User: The target is the bacterial molybdopterin synthase sulfur carrier subunit: MNAKVRVLFFGRLKDVTGLEEIYISDVKDVESLKKLLFVKFPKLSQEKFSVAINYEIIFGNENLKDNDEIALIPPVSGG

The starting antibody Fv, numbered sequentially along each chain, is: VH: EVQLQQSGAELVRPGALVKLSCKASGFTITDLAIHWVKQRPEQGLEWIGWIDLDDGETIYDPRFRGKASITADTSSNTAYLQLSSLTSEDAAVYYCATVYMSEEVLRDYWGQGTTLTVSA VL: DIQMTQSPSSLFASLGGKVTITCKASQDVDFELAWFQHKPGKGPRLLIHYAFIRLPGIPSRFSGSGSGRDYSFSISNLEPEDIATYYCLQQNKVGTFGGGTKLEIK

The two are predicted to dock like this:
């Protein structure tokens, strides 16, 4: 199943992408989403971050559903 | 195993200086910032400052400038909190803490706390 | 210097109920705000990062909301283990804790 999701960038990732959010269509899971985002934002592939689905941090790869909100959360730096 | 191990309780005299330690084990140095937090039962939690163990950069709450000095020894992955000119207001439990990302999962880690007692 | 005003300072609530705690910053903190739980005799515990994001293992009955200067934290379906003091922390350049909210459950 391919989904349309809202991706949210926090902290330094807003500067890396130039965006606070982006909508991505036609993705099925977190790993596919990451690959698409790294193509769109090459510098993002050099960043370290956690992924949260609907405000809960996840482990590994999970399937995505329509209207999921996916947050990319950088390591805490500067406090 | 990832953990923060703090030095033992301290009993010191007013006006003295004390240096508390926080040893980080199981972490990589490159993403590790150690925060220091002061806890008194009636005053709650107070954030003191942090240090990046990679480059030694520090940031302090202005209320602790002149009181607190945060340093680190990268060879031993140990952060230090030095408190000077001690008064009864400095008697507290001091925690070190970090929010660290391992295998793309963000977690908080806390030392066990160090009790500082200041007595005449 | 960012100041954090947390309210209320204490709460009484019933098991199974819901409480809401607020923190107001003196300036826009752009979601750089966290919520902590602190129980006597234990170290603090981070519950929510970046205003909304629960850490691993934190139940969904804990939630955060807000933007700009105004942030809220709620606990629904209150359980006995939720008896604790709760703090917000703004995490911009310098960290600043709110004054805390002591939660008691009848």
């Amino acid at each position: 199943m391919n989904a349309k999701v809202r991706v949210l960038f926090f902290g330094r990732l807003k500067d890396v992408t130039g965006l606070e959010e982006i909508y991505i269509s036609d993705v099925k899971d977190v790993e596919s989403l990451k690959k698409l985002l790294f193509v769109k934002f090459p510098k993002l592939s050099q960043e370290k971050f956690s992924v949260a689905i609907n405000y809960e941090i996840i482990f590994g790869n999970e399937n995505l559903k329509d209207n999921d909100e996916i947050a990319l959360i950088p390591p805490v730096s500067g406090g | 195993e990832v953990q923060l191990q703090q030095s033992g309780a301290e009993l010191v005299r007013p006006g003295a200086l004390v240096k508390l330690s926080c040893k980080a084990s199981g972490f990589t140095i490159t993403d590790l910032a150690i925060h220091w937090v002061k806890q008194r039962p009636e005053q709650g939690l107070e954030w003191i400052g942090w240090i990046d163990l990679d480059d030694g950069e520090t940031i302090y709450d202005p209320r602790f400038r002149g009181k607190a000095s945060i340093t680190a020894d990268t060879s031993s992955n140990t952060a230090y909190l030095q408190l000077s000119s001690l008064t009864s207001e400095d008697a507290a439990v001091y925690y070190c803490a970090t929010v660290y990302m391992s295998e793309e999962v963000l977690r908080d880690y806390w030392g066990q706390g160090t009790t500082l007692t200041v007595s005449a | 210097d960012i100041q954090m005003t947390q309210s209320p300072s204490s709460l009484f609530a019933s098991l199974g109920g819901k409480v809401t705690i607020t923190c107001k910053a003196s300036q826009d903190v752009d979601f750089e705000l966290a919520w902590f739980q602190h129980k006597p005799g234990k170290g603090p515990r981070l519950l929510i990062h970046y205003a909304f994001i629960r850490l691993p293992g934190i139940p969904s009955r804990f939630s955060g909301s807000g933007s700009g200067r105004d942030y809220s934290f709620s606990i629904s379906n209150l359980e006995p283990e939720d008896i604790a003091t709760y703090y917000c922390l703004q995490q911009n350049k310098v960290g600043t804790f709110g004054g805390g909210t002591k939660l008691e459950i009848k």

Expert: Every structure and binding outcome here is predicted, and none is measured.

User: What happens with VH aspartate 31 to threonine and VL arginine 54 to glutamine?

Expert: VH Asp31 forms a salt bridge with the target's Lys48, while VL Arg54 makes backbone hydrogen bonds with its Tyr55 and Ile57. Predicted affinity falls. The model cannot place this design confidently, though threonine's lack of charge may matter. The parent sequence stays.

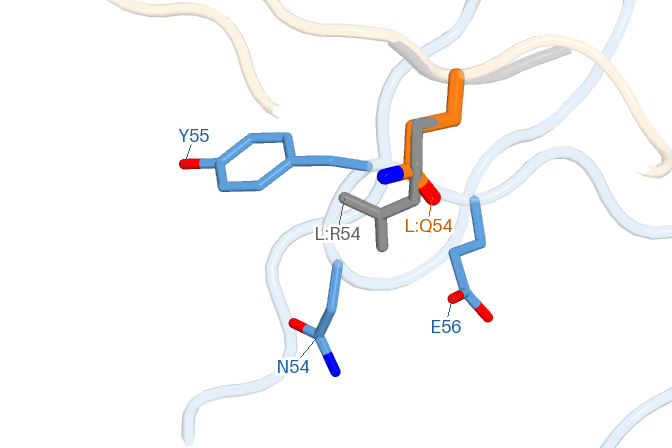
VL arginine 54 to glutamine, with the old side chain gray, the new one orange, and target Asn54, Tyr55 and Glu56 blue. Here and below, any dashes link polar atoms that lie close in one sampled model; some don't hold up in repeat predictions, and the text doesn't count them.

User: And VH aspartate 31 to histidine with VL proline 56 to threonine?

Expert: VH Asp31 pairs with target Lys48, and VL Pro56 rests against target Ile57 and Phe59. This design is expected to be a weaker binder, again without a reliable placement. Losing the acid or the proline's nonpolar contact could be responsible.

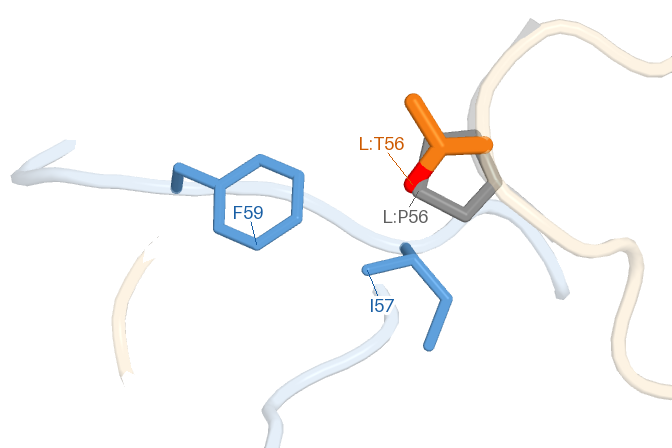
VL proline 56 to threonine, beside target Ile57 and Phe59.

User: What about VH histidine 35 to valine, VH valine 105 to isoleucine and VL tyrosine 50 to serine?

Expert: VH His35 touches target Gly79, VH Val105 meets Phe59, and VL Tyr50 covers the target's Phe10, Gly11, Ile73 and Pro74. The design is less likely to bind, by the model. Its contacts are uncertain, but serine is probably too small to cover that hydrophobic patch.

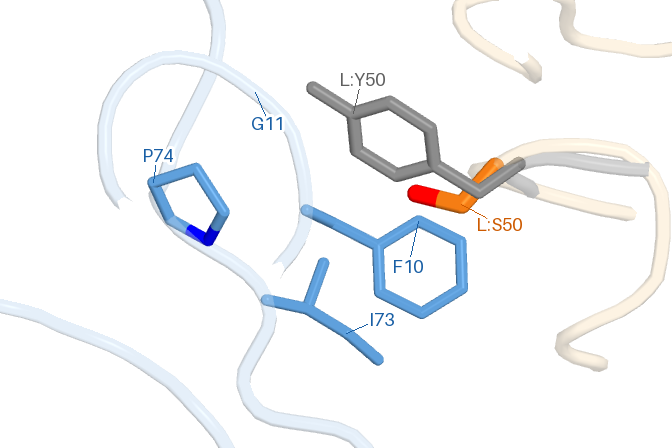
VL tyrosine 50 to serine, near target Phe10, Gly11, Ile73 and Pro74.

User: Suppose we combine VH histidine 35 to glycine, VL tyrosine 50 to arginine and VL isoleucine 53 to glutamate?

Expert: Besides the VH His35 and VL Tyr50 contacts, this affects VL Ile53, which lies against target Ala52, Tyr55, Ile57 and Ile73. Predicted affinity falls sharply. No dependable complex emerges, plausibly because charges on this largely nonpolar surface are costly to bury.

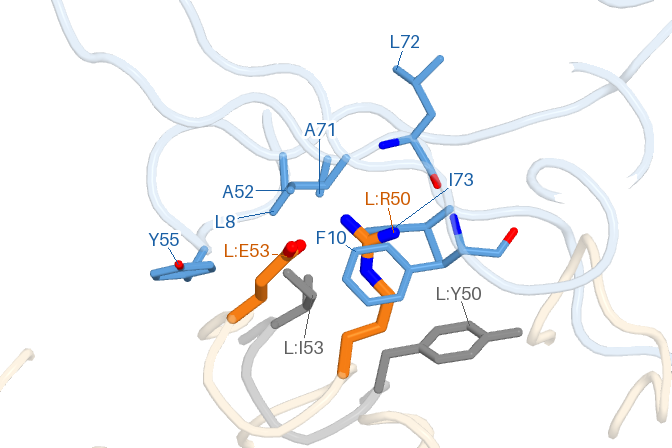
VL isoleucine 53 to glutamate and tyrosine 50 to arginine, overlaid on the parent's pose near target Phe10, Ala52, Tyr55 and Ile73.

User: How about VL aspartate 30 to glutamine and VL tyrosine 50 to valine?

Expert: VL Asp30 makes a salt bridge with target Lys14, and VL Tyr50 covers the Phe10 patch. The pair is expected to reduce affinity. The binding mode is unresolved, but both a charge pair and an aromatic ring are gone. The starting design remains the parent sequence.

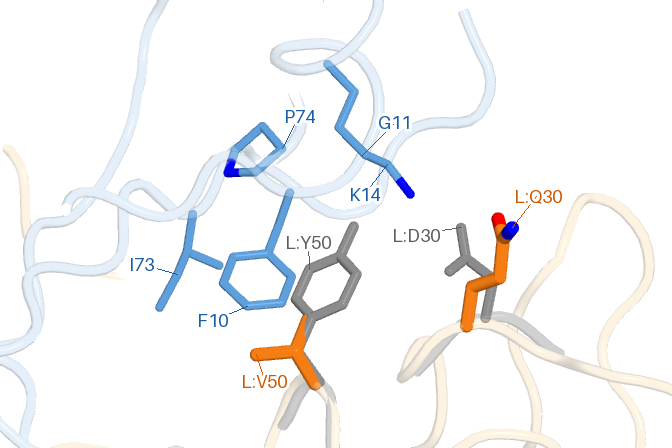
VL tyrosine 50 to valine and aspartate 30 to glutamine, with target Phe10, Gly11, Lys14, Ile73 and Pro74.

User: What of VH aspartate 54 to glutamate and VL phenylalanine 31 to leucine?

Expert: VH Asp54 has no consistent target contact, and VL Phe31 only grazes target Phe10. Predicted affinity rises, and both substitutions enter the parent sequence. The new residues engage no more than the old, and VH Arg107 leaves target Phe59, so the contacts don't explain the gain.

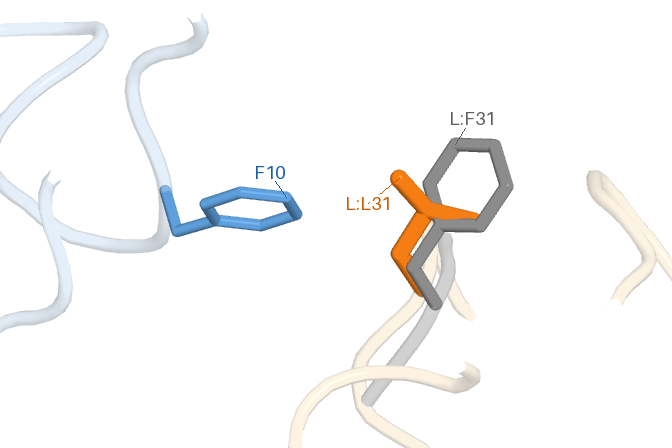
VL phenylalanine 31 to leucine, beside target Phe10.

User: And VH threonine 58 to isoleucine, with VL leucine 31 to phenylalanine?

Expert: VH Thr58 sits off the interface, while VL Leu31 brushes target Phe10. Predicted affinity is essentially unchanged, so the parent sequence stands. Neither new residue holds a contact, which suggests that VL position 31 tolerates either side chain.

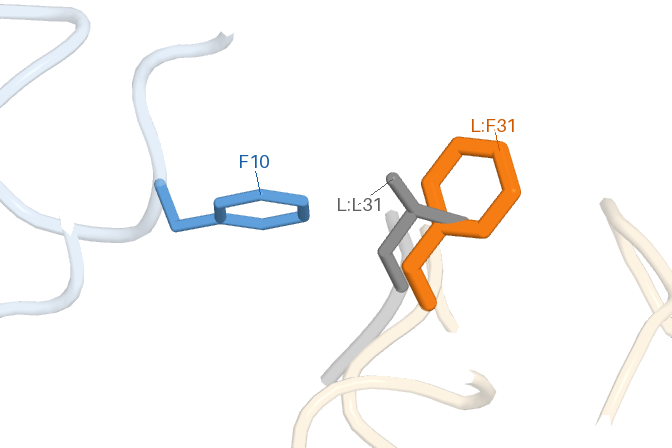
VL leucine 31 to phenylalanine, near target Phe10.

User: What follows from VH methionine 101 to valine and VH glutamate 104 to aspartate?

Expert: VH Met101 spans target Lys48, Phe49, Ser50, Pro74 and Pro75. VH Glu104 forms a salt bridge with the target's Lys34 and a backbone hydrogen bond to its Ser50. A weaker binder is expected. VH Val101 just reaches target Ser50, and VH Asp104 only skims Phe59. The shorter pair seems unable to maintain the loop's grip.

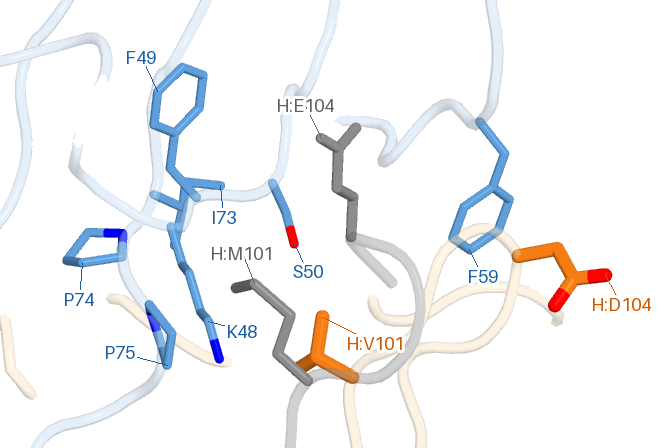
VH methionine 101 to valine and glutamate 104 to aspartate, around target Lys48, Phe49, Ser50, Phe59, Pro74 and Pro75.

User: What if VH methionine 101 to valine comes with VH tyrosine 100 to leucine?

Expert: VH Met101 has that same broad footprint, and VH Tyr100 makes no lasting target contact. This design is much more likely to bind, by the model, and becomes the parent sequence.

The binder shifts, seating VH Val101 against target Phe49, Pro74 and Pro75. VH Glu104 loses its bonds, but VH Ser102 takes over the hydrogen bond to target Ser50, and VH His35 gains one to Gly79. VH Leu100 has no steady contact, so it may help by reshaping CDR-H3. Valine's effect appears to depend on its neighbors.

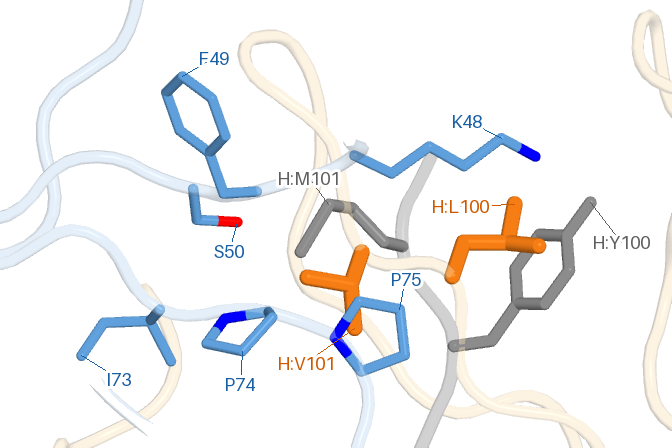
VH methionine 101 to valine and tyrosine 100 to leucine, near target Phe49, Ser50, Pro74 and Pro75.

User: How do VH valine 99 to glutamate and VL glutamine 91 to leucine fare?

Expert: VH Val99 now lies clear of the target, while VL Gln91 touches target Val76 and bonds to Gly78, backbone to backbone. Predicted affinity falls. VH Glu99 gains a hydrogen bond to target Val76, but VL Leu91 loses the Gly78 bond, and VH His35 and VH Trp50 release Gly79. A looser hold on the target's tail may outweigh the gain.

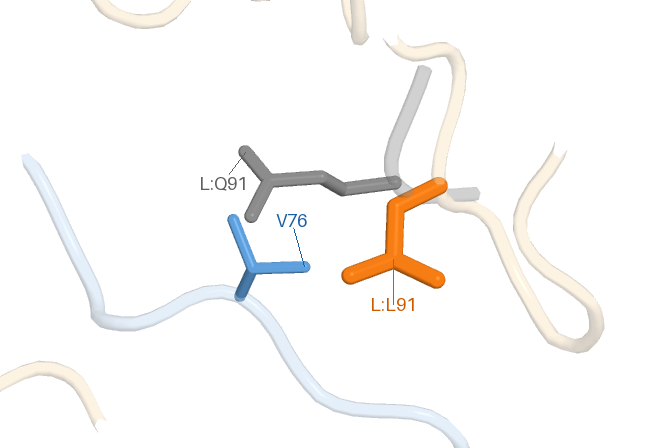
VL glutamine 91 to leucine, beside target Val76.

User: And VL glutamine 91 to leucine with VL phenylalanine 52 to isoleucine?

Expert: VL Gln91 holds the tail, and VL Phe52 contacts target Phe10 and Tyr55. The pair is expected to reduce affinity greatly, so neither is kept. Both new residues retain their partners, and VL Leu91 adds a backbone bond to target Ser77, although VH His35 again loses Gly79. The contacts hardly explain so large a drop, but isoleucine may suit those aromatic partners less well.

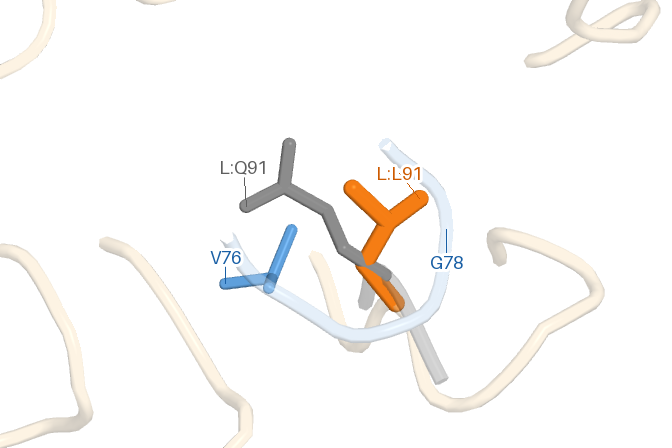
VL glutamine 91 to leucine, with target Val76 and Gly78.

User: What about VH aspartate 31 to glutamate, VL isoleucine 53 to phenylalanine and VL asparagine 92 to glutamine?

Expert: VH Asp31 pairs with target Lys48, VL Ile53 meets target Tyr55, Ile57 and Ile73, and VL Asn92 grazes the target's Ser77 and Gly78. The design is expected to be a stronger binder and becomes the parent sequence.

VH Glu31 keeps the salt bridge, VL Gln92 stays peripheral, and VL Phe53 extends onto target Phe10, Ala52 and Ala71. Fuller hydrophobic coverage is a plausible cause, though the substitutions are not separated. VH His35 loses its hold on Gly79 here too, so that contact seems dispensable.

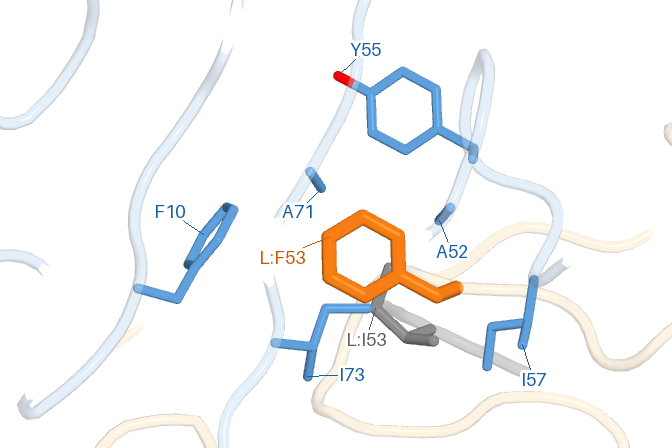
VL isoleucine 53 to phenylalanine, among target Phe10, Ala52, Tyr55, Ile57, Ala71 and Ile73.

User: Suppose we make VH tryptophan 50 to tyrosine, VL leucine 55 to glutamate and VL lysine 93 to threonine?

Expert: VH Trp50 rests on target Gly79, VL Leu55 brushes target Ile57, and VL Lys93 makes a backbone hydrogen bond to target Ser77. Binding becomes less likely, by the model. VH Tyr50 and VL Thr93 only skim the target's Gly78, and VL Glu55 puts a charge near its Ile57. Either effect could contribute.

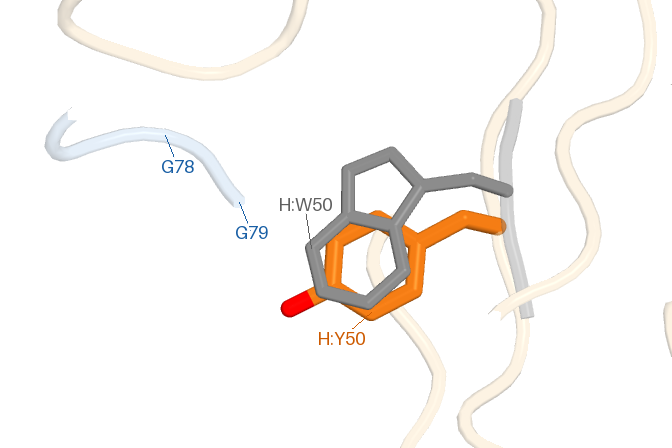
VH tryptophan 50 to tyrosine, near target Gly78 and Gly79.

User: And VH histidine 35 to phenylalanine with VL proline 56 to leucine?

Expert: VH His35 now only grazes target Gly78 and Gly79, while VL Pro56 contacts target Ile57. Predicted affinity holds about level, and the parent sequence stays. VH Phe35 makes no steady contact, and VL Leu56 lightly meets target Ile57 and Phe59. Both sites seem to tolerate these nonpolar replacements.

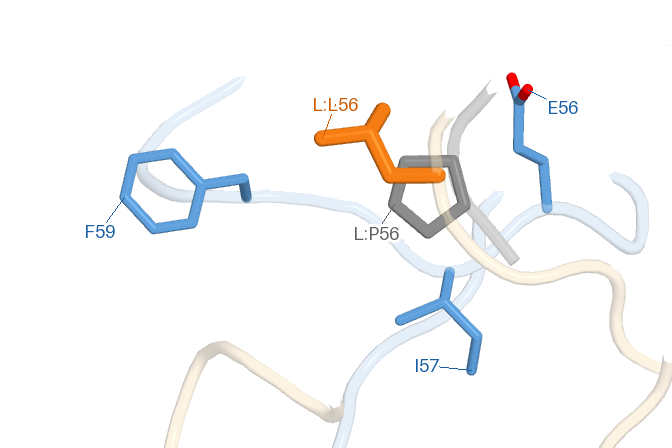
VL proline 56 to leucine, beside target Glu56, Ile57 and Phe59.

User: What happens with VH glutamate 104 to leucine and VL phenylalanine 53 to isoleucine?

Expert: VH Glu104 just brushes target Phe59, and VL Phe53 fills the hydrophobic patch. A much weaker binder is expected. VH Leu104 remains marginal, while VL Ile53 gives up target Phe10 and Ala71. The binder shifts, and VL Glu32 loses target Val76 and Ser77. This supports a role for the ring, though losing the acid may also matter.

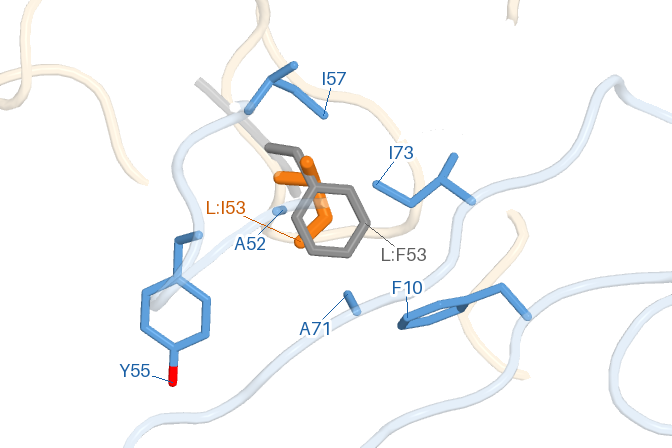
VL phenylalanine 53 to isoleucine, among target Phe10, Ala52, Tyr55, Ile57, Ala71 and Ile73.

User: Which design is best overall?

Expert: It is the parent sequence, carrying VH Glu31, Glu54, Leu100 and Val101 with VL Leu31, Phe53 and Gln92. Its predicted affinity is far above the starting design's, and its interface is confidently modelled: VH: EVQLQQSGAELVRPGALVKLSCKASGFTITELAIHWVKQRPEQGLEWIGWIDLEDGETIYDPRFRGKASITADTSSNTAYLQLSSLTSEDAAVYYCATVLVSEEVLRDYWGQGTTLTVSA VL: DIQMTQSPSSLFASLGGKVTITCKASQDVDLELAWFQHKPGKGPRLLIHYAFFRLPGIPSRFSGSGSGRDYSFSISNLEPEDIATYYCLQQQKVGTFGGGTKLEIK

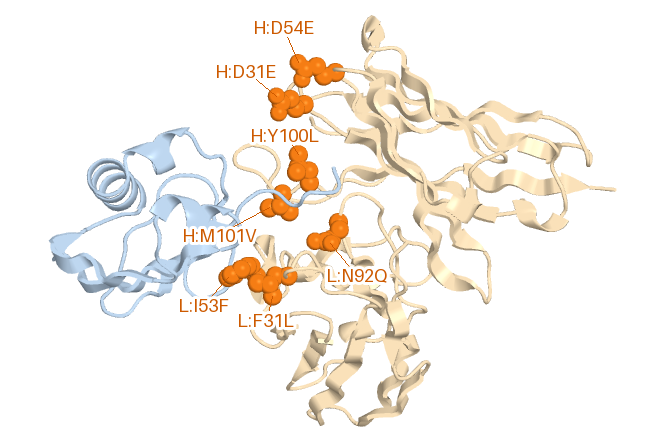
The final complex, with the target pale blue, the binder pale orange and side chains that differ from the start as orange spheres.

User: What does this target want from a binder?

Expert: The predictions favor aromatic side chains at VL 50, 52 and 53, covering the target's surface around Phe10, Tyr55, Ile57 and Ile73, with the VL Arg54 backbone bonded alongside. They favor an acid at VH 31 for target Lys48, and leucine with valine at VH 100 and 101. The target's tail, Val76 to Gly79, is held by VH Trp50 and VH Leu100 together with VL Glu32, Gln91 and Lys93.

Most of this evidence comes from combined substitutions. It argues against small or charged residues on the hydrophobic patch, leucine at VL 91, and shortening VH 101 and 104 together.